Client: The target is a bacterial mismatch-specific DNA glycosylase, with this sequence: MLDDILDHHLNIVFCGTAAGAVSAKRNQYYAGPGNKFWPTLYKIGLTPRLLSPSEYRSVGQYGIGLTDVVKGQSGSDADIDFKSSNPQVLREKMLHYQPKILAFNGKKSAQVFLGKTRIALGLQTDMIGKTQLVVLPSTSGAANGFWQESTWFELAGLLDI

The starting minibinder is: MKYTKEELLMIAFELVNLVPDLNKEFDDKVVSGKFDEKEAEKFAKKYLKAVKKEAKKSLKKIKEARKKAKKYLSLLNKDGIELMKAMIKKWFG

Co-folded model of the target and the binder:
């Protein structure tokens, strides 16, 4: 449903698990009112202004890409059939575009992609070619109890912003 | 003390995180396909009411904490050194 926003020479690609229900309905990334994604990008300095979800296609001008581990499904993590997902598709996309960082918006997307049951927030030892992997606390309203803004600020430091 | 439009929106985004049940209600309405300008106005009013309620609750808690801090400070200014001496004596017998 939601197309990837990918190109060569991106500084960072953000990767969620799958589009949430509102995001899929509106065909816009991170479109729910409780989702902290767009305000957080502005707050940490990755975008020069607060973008609305309807402007998601313009993130490439700031060196930012968008994707999800699971395409073709939408909803909460409980709604997703992860057994039908193919993480190799995302791996091939990252090998092709080679962004500086692939940042997982939430542990679940990273766990599915890396095939790990436990994963720590922050910079990972795993890489895809030269692409560094970072795991961030999810911006979803469902993850408010686990929200840790400091990790997102640490991400900005890795990009030297 | 003027805020830019972006600053006001950032404040609003922080405030709506105080009302997760209303965010879910909003999401359900959008997903239902029945969300129009009339529904948007209804939710704006619901959000304003709900975030004001949460802000008032937070302000009340702060006022109660300030009252307690003033009471303790008054006690410490009057008898603080003797209280601290007694506490230290209790720790070391």
């Amino acid at each position: 449903m939601l197309d990837d926003i990918l190109d060569h020479h991106l500084n960072i690609v953000f990767c969620g698990t799958a589009a949430g229900a509102v995001s899929a309905k509106r065909n816009q990334y991170y479109a729910g009112p409780g989702n902290k994604f767009w305000p957080t990008l502005y707050k940490i300095g990755l975008t020069p202004r607060l973008l609305s979800p309807s402007e998601y296609r313009s993130v490439g001008q700031y060196g930012i890409g968008l994707t999800d581990v699971v395409k073709g499904q939408s909803g909460s993590d409980a709604d997703i059939d992860f057994k039908s997902s193919n993480p190799q598709v995302l791996r091939e996309k990252m090998l092709h575009y080679q962004p500086k960082i692939l940042a997982f918006n939430g542990k679940k997307s990273a766990q599915v992609f890396l095939g790990k049951t436990r994963i720590a927030l922050g910079l990972q030892t795993d890489m895809i070619g030269k692409t560094q992997l970072v795991v961030l606390p999810s911006t979803s309203g469902a993850a408010n109890g686990f929200w840790q803004e400091s990790t997102w600020f640490e991400l900005a430091g890795l990009l030297d912003i | 003390m003027k805020y830019t439009k972006e600053e006001l929106l950032m404040i609003a985004f922080e405030l709506v995180n105080l009302v997760p049940d209303l965010n879910k209600e909003f999401d359900d309405k959008v997903v239902s396909g029945k969300f129009d300008e009339k529904e948007a106005e209804k939710f704006a009013k619901k959000y304003l009411k709900a975030v004001k309620k949460e802000a008032k609750k937070s302000l009340k808690k702060i006022k109660e904490a300030r009252k307690k801090a003033k009471k303790y400070l008054s006690l410490l200014n009057k008898d603080g050194i003797e209280l601290m001496k007694a506490m230290i004596k209790k720790w070391f017998g």

Consultant: Every structure and every effect on binding discussed here is predicted by computation, not measured.

Client: What do F13L, E14F and F26R do together? In binder helix 1, F13 packs against target P39 and L50, and E14 forms a salt bridge with target K43. In helix 2, F26 rests on target P33.

Consultant: This mutant ranks worse than the start, our first reference, and has no reliable docking position. Losing two aromatic contacts and a charge pair could each contribute.

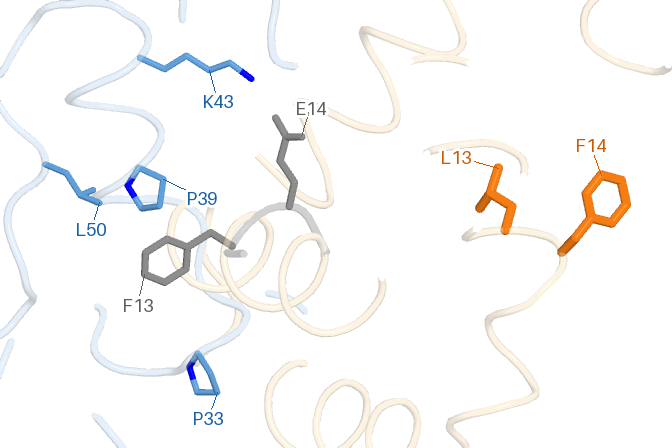
F13L and E14F overlaid on the earlier pose near target P39, K43 and L50, with old side chains gray, new ones orange and target residues blue. Dashes in these pictures mark polar contacts in a single prediction; a bond that most other predictions lack is treated as absent in the text.

Client: What about M10L, N23Y and D27S? Binder M10 lies against target P39, Y42, K43 and L50, while N23 grazes target P33 and G34, and D27 meets target V22.

Consultant: They are expected to hurt, and the placement is again uncertain. Branched leucine may fit less well than flexible methionine, but its effect is not isolated.

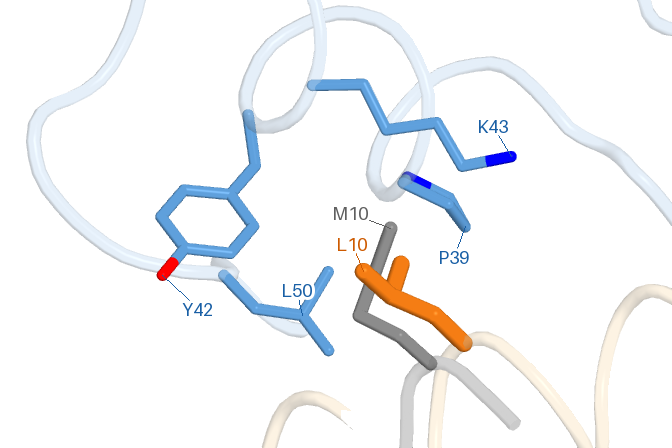
M10L beside target P39, Y42, K43 and L50.

Client: And V30E with V31M? Both helix 2 valines touch target V22, with V30 also reaching target R26 and V31 target A21.

Consultant: The pair scores below the reference, without a dependable pose. Compact nonpolar side chains may suit this patch better.

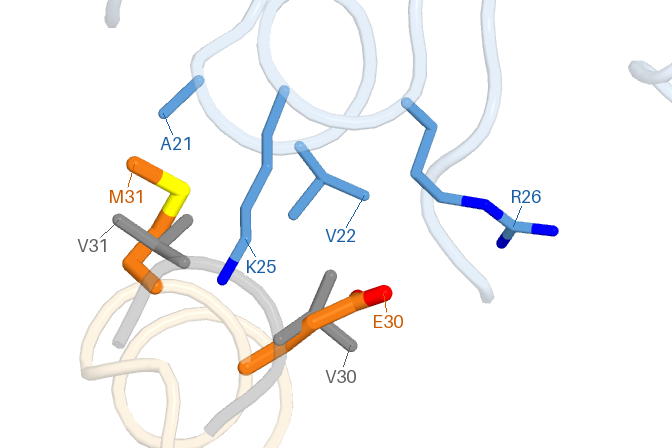
V30E and V31M near target A21, V22, K25 and R26.

Client: Suppose V31A comes with Y47H, in helix 3, where the tyrosine only brushes target P33?

Consultant: That ranks worse, with no trustworthy complex to inspect. Alanine might cover target A21 and V22 less fully than valine.

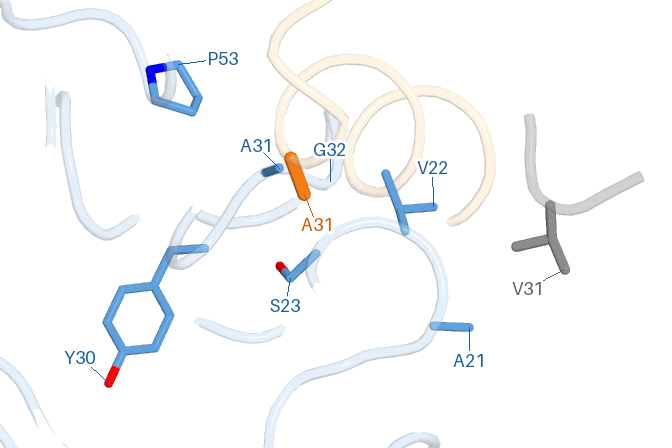
V31A overlaid on the earlier pose near target A21 and V22.

Client: How do N17D and F26V fare? Binder N17 lightly touches target G34, K36 and N144, and F26 sits on target P33.

Consultant: They score about level, so the start remains the reference. D17 forms a salt bridge with target K36, and V26 still contacts the proline. The ring at position 26 seems dispensable, although opposing effects could cancel.

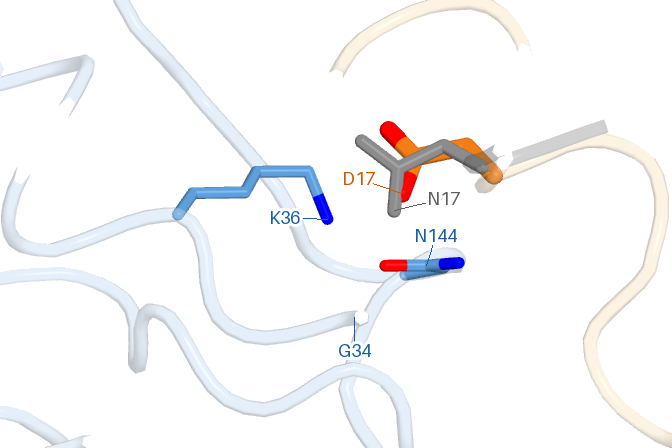
N17D among target G34, K36 and N144.

Client: What of V16I and D27E? Binder V16 hardly reaches target P33, and D27 packs on target V22.

Consultant: They are expected to help, and this mutant becomes the reference. I16 meets target G34, and E27 spans target V22 and P33. Binder N17 also gains hydrogen bonds to target N144 and the G34 backbone. One extra carbon in each side chain probably improves the reach to this loop.

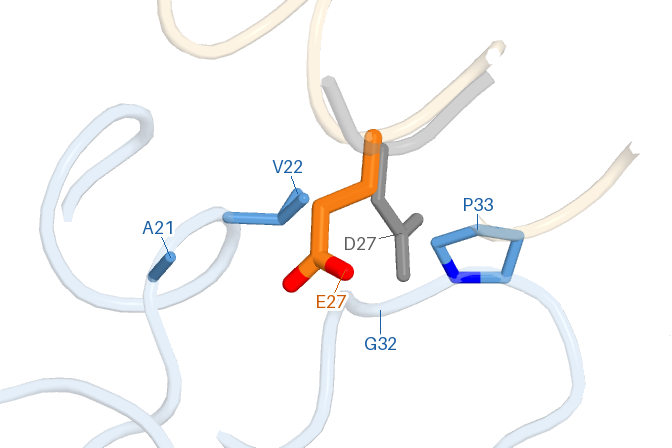
D27E beside target V22 and P33.

Client: Next, I62P in a binder loop and K90F in helix 4? Neither original residue has a steady target contact.

Consultant: The mutant ranks far better, and both substitutions carry forward. F90 lies along target L50, L51, S52 and P53, and binder W91 gains target A31 and G32, though N17 loses its recent gains. Replacing a charged chain with a ring that covers this largely nonpolar loop is the likely benefit. P62 makes no steady contact, but an indirect contribution remains possible.

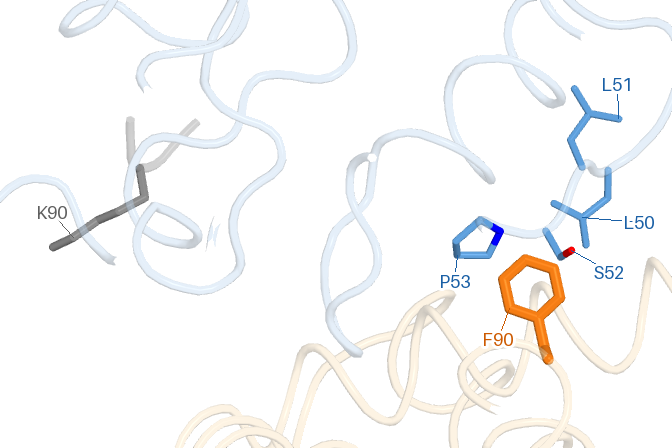
K90F by target L50 to P53, with the old binder overlaid on the new pose.

Client: On that reference, what do L9A, N23I and F92H give? Binder L9 contacts target L50, N23 contacts target P33, and F92 touches target V22, R26 and P33.

Consultant: A score far below it. A9 scarcely reaches L50, I23 touches P33 and G34, and H92 keeps only R26. Binder E6 loses its hydrogen bond to target Y42, and binder F13 leaves L50. Thinner packing around that leucine may be part of the cost.

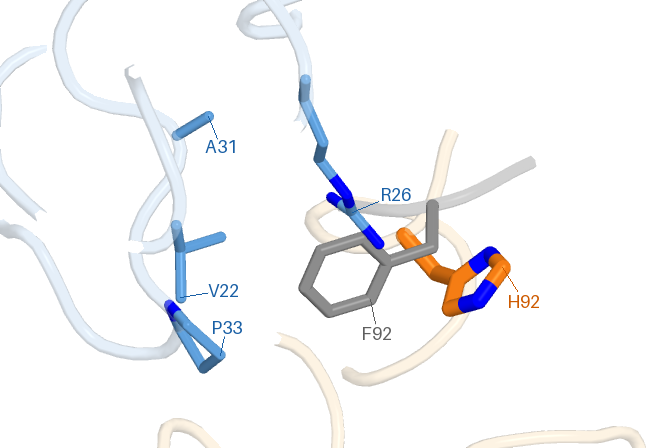
F92H near target V22, R26 and P33.

Client: And L9Y with N23Q, at the same contacts with target L50 and P33?

Consultant: They are expected to hurt badly. Y9 extends to target S52 and P53, and Q23 hydrogen-bonds to the P33 backbone, but binder E6 loses its bonds to target Y42 and the L50 backbone. The bulky tyrosine may dislodge helix 1. However, both position 9 mutants also change N23, so the cause is unresolved.

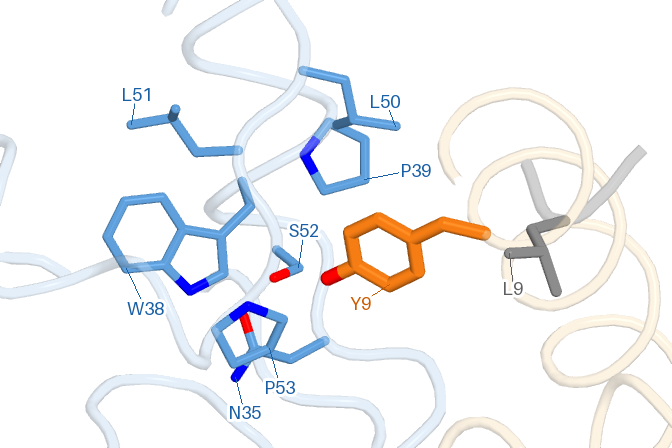
L9Y near target L50, S52 and P53, with the old binder overlaid on the new pose.

Client: What happens with F90H and F92L? The first ring covers target L50 to P53, the second target V22, R26 and P33.

Consultant: The ranking is essentially unchanged, and the reference stays. H90 retains L50 and S52, while the backbones of binder W91 and L92 hydrogen-bond to R26. Those bonds may offset the lost packing and the loss of binder E6's bond to target Y42.

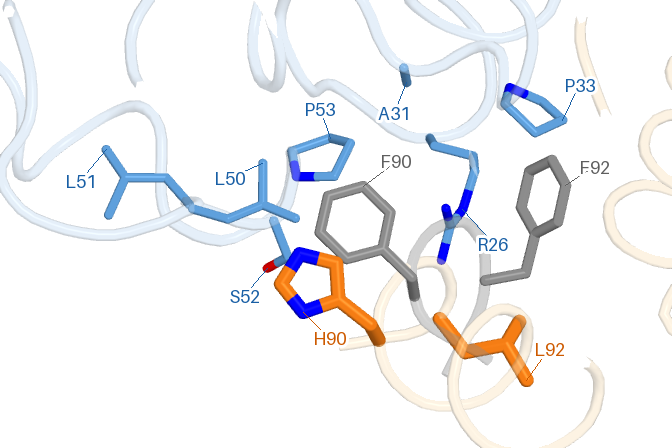
F90H and F92L near target R26, P33 and L50 to P53.

Client: How about F13M, I16Q and E27Y? Binder F13 bridges target P39 and L50, I16 now rests on target P33, and E27 touches target V22 and P33.

Consultant: This ranks worse. M13 keeps only P39, and Q16 just skims the loop. Y27 adds target G32 and a hydrogen bond to the target's A21 backbone, which apparently cannot repay the reduced nonpolar packing.

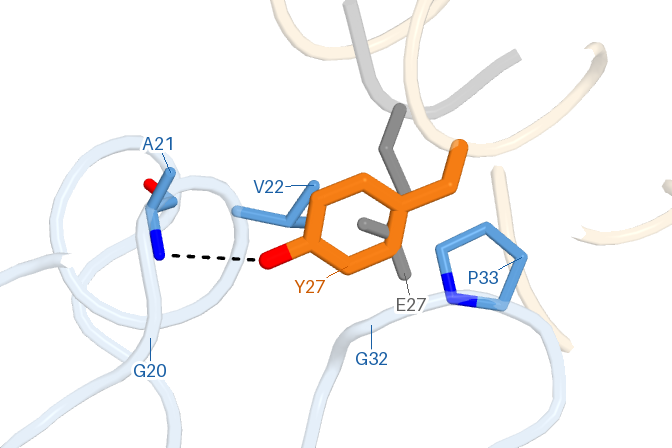
E27Y beside target A21, V22, G32 and P33.

Client: And F13M with M10D and F90V? Here binder M10 contacts target P39 and K43, with F13 and F90 as before.

Consultant: The mutant scores far below the reference. D10 makes a salt bridge with K43, but M13 moves to target G34, and V90 only grazes its loop. One charge pair seems a poor exchange for three large hydrophobic side chains in place.

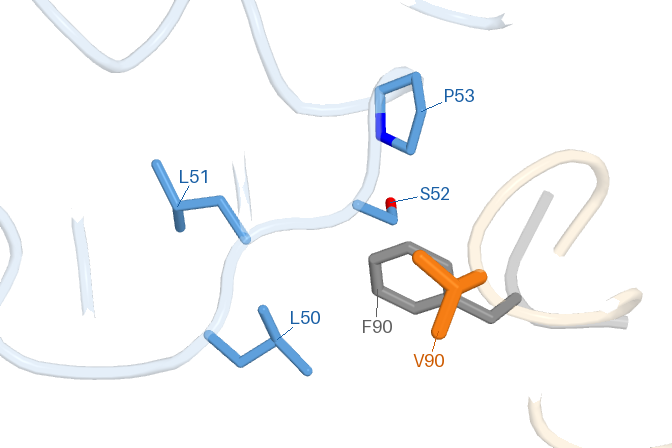
F90V facing target L50, L51, S52 and P53.

Client: What about P20A with F26R? Binder P20, in helix 2, brushes target N144, and F26 still lies on target P33.

Consultant: They rank far worse, with no convincing pose. Both mutants containing F26R fail to dock reliably, suggesting that a long charged chain suits this spot poorly. Removing the proline could also alter the helix.

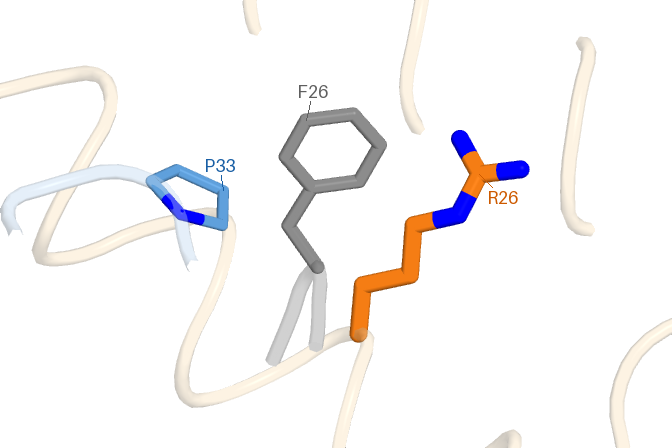
F26R overlaid on the earlier pose beside target P33.

Client: Then F13Y, N23R and F26V? Binder F13 touches target P39 and L50, and the other two touch target P33.

Consultant: These are expected to hurt greatly. The binder shifts, with Y13 meeting target N35 and P39, R23 hydrogen-bonding to the target's G141 backbone, and V26 staying on P33. Binder E6 loses target Y42 and L50. Since F26V appeared earlier without net harm, the added hydroxyl or the arginine is more suspect.

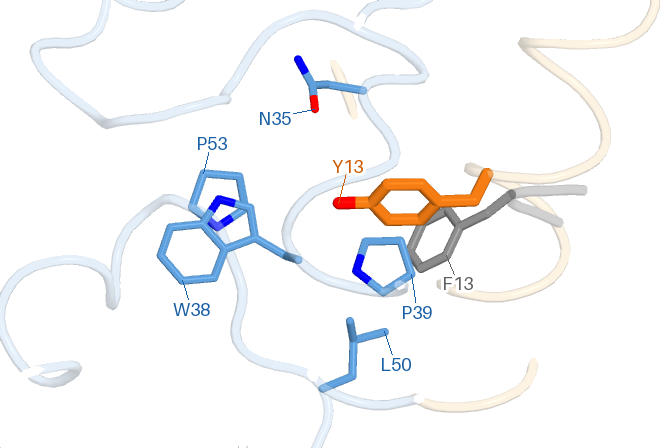
F13Y near target N35, P39 and L50.

Client: What comes of F26I, E39V and Y72E? Binder F26 packs on target P33, while E39 in helix 3 and Y72 in helix 4 have no lasting target contact.

Consultant: The mutant scores above the reference and replaces it. I26 only grazes P33, and V39 and E72 stay off the interface. Binder W91 gains target W38 and P39, plus a hydrogen bond to the target's A31 backbone. The smaller residue 26 might let the tryptophan settle, but the contacts do not show which substitution matters.

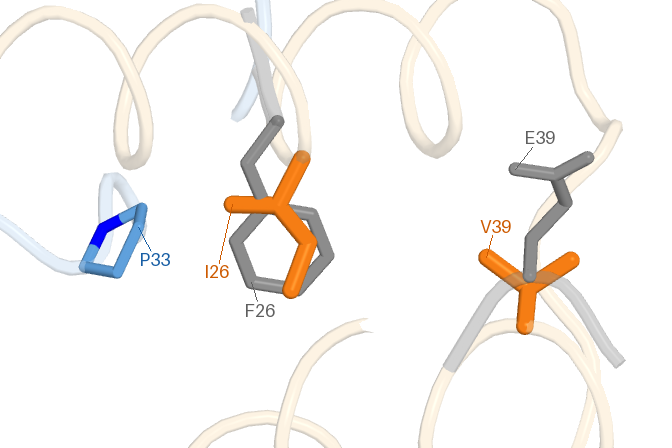
F26I and E39V, with target P33.

Client: And I16E, E27R and V31N? Binder I16 contacts target P33, E27 target V22 and P33, and V31 target A21 and V22.

Consultant: That ranks far worse, and the binder docks differently. E16 hydrogen-bonds to target H96, R27 pairs with target D7, and N31 bonds to the target's L6 backbone. Two new polar groups and a reversed charge probably spoil the fit to the original nonpolar patch.

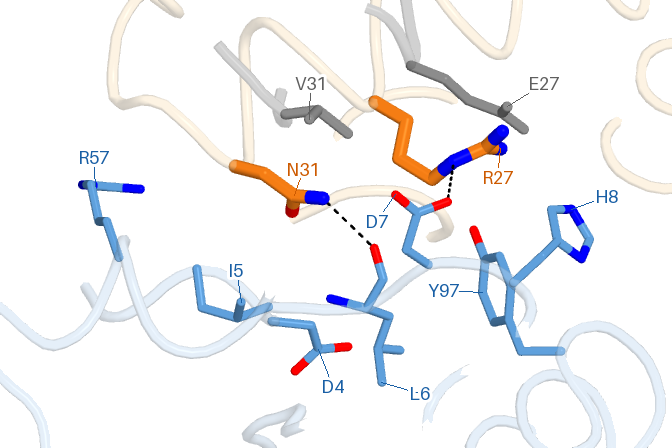
E27R and V31N near target L6, D7 and Y97, with the old binder overlaid on the new pose.

Client: What about E27H with G33W? Binder E27 spans target V22 and P33, and G33, in a binder loop, brushes target K25.

Consultant: They score far below the reference. H27 keeps both contacts and adds target G32, while W33 finds no steady partner. Binder F13, I16 and N17 lose target L50, P33 and K36, respectively. The loop may need glycine's flexibility, though that is only an inference.

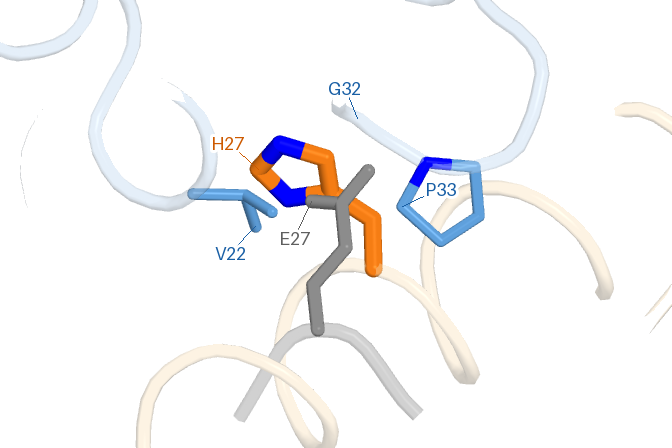
E27H beside target V22, G32 and P33.

Client: Which design is best overall?

Consultant: The one carrying V16I, F26I, D27E, E39V, I62P, Y72E and K90F. It ranks far better than the start, with a confidently predicted interface. Its sequence is: MKYTKEELLMIAFELINLVPDLNKEIEDKVVSGKFDEKVAEKFAKKYLKAVKKEAKKSLKKPKEARKKAKKELSLLNKDGIELMKAMIKFWFG

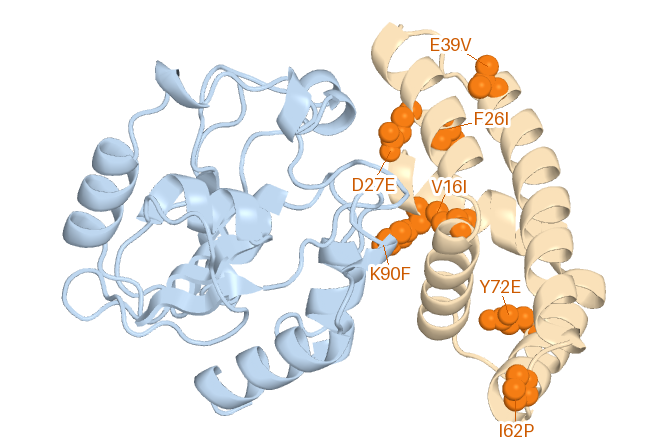
The final complex, with the target pale blue, the binder pale orange and side chains that differ from the start as orange spheres.

Client: So what does this target want from a binder?

Consultant: The predictions favor mostly nonpolar packing, secured by a few hydrogen bonds. On binder helix 1, that means hydrophobic L9, M10 and F13 around target P39 and L50, with E6 bonding to target Y42 and the L50 backbone. Binder I16 and E27 reach target P33, and compact V30 and V31 cover target A21, V22 and R26. On helix 4, they favor a ring at position 90 against target L50 to S52, and W91 contacting target A31 to P33, W38 and P39. Position 92 tolerates leucine, at least alongside H90, and position 26 accepts branched nonpolar residues.

They disfavor arginine at binder position 26, polar replacements at 16, and shrinking the hydrophobic side chains at 9, 10, 13 and 90, although all were tested only in combinations. Replacing binder N23 never comes with a gain, and a new salt bridge does not appear to justify giving up established packing.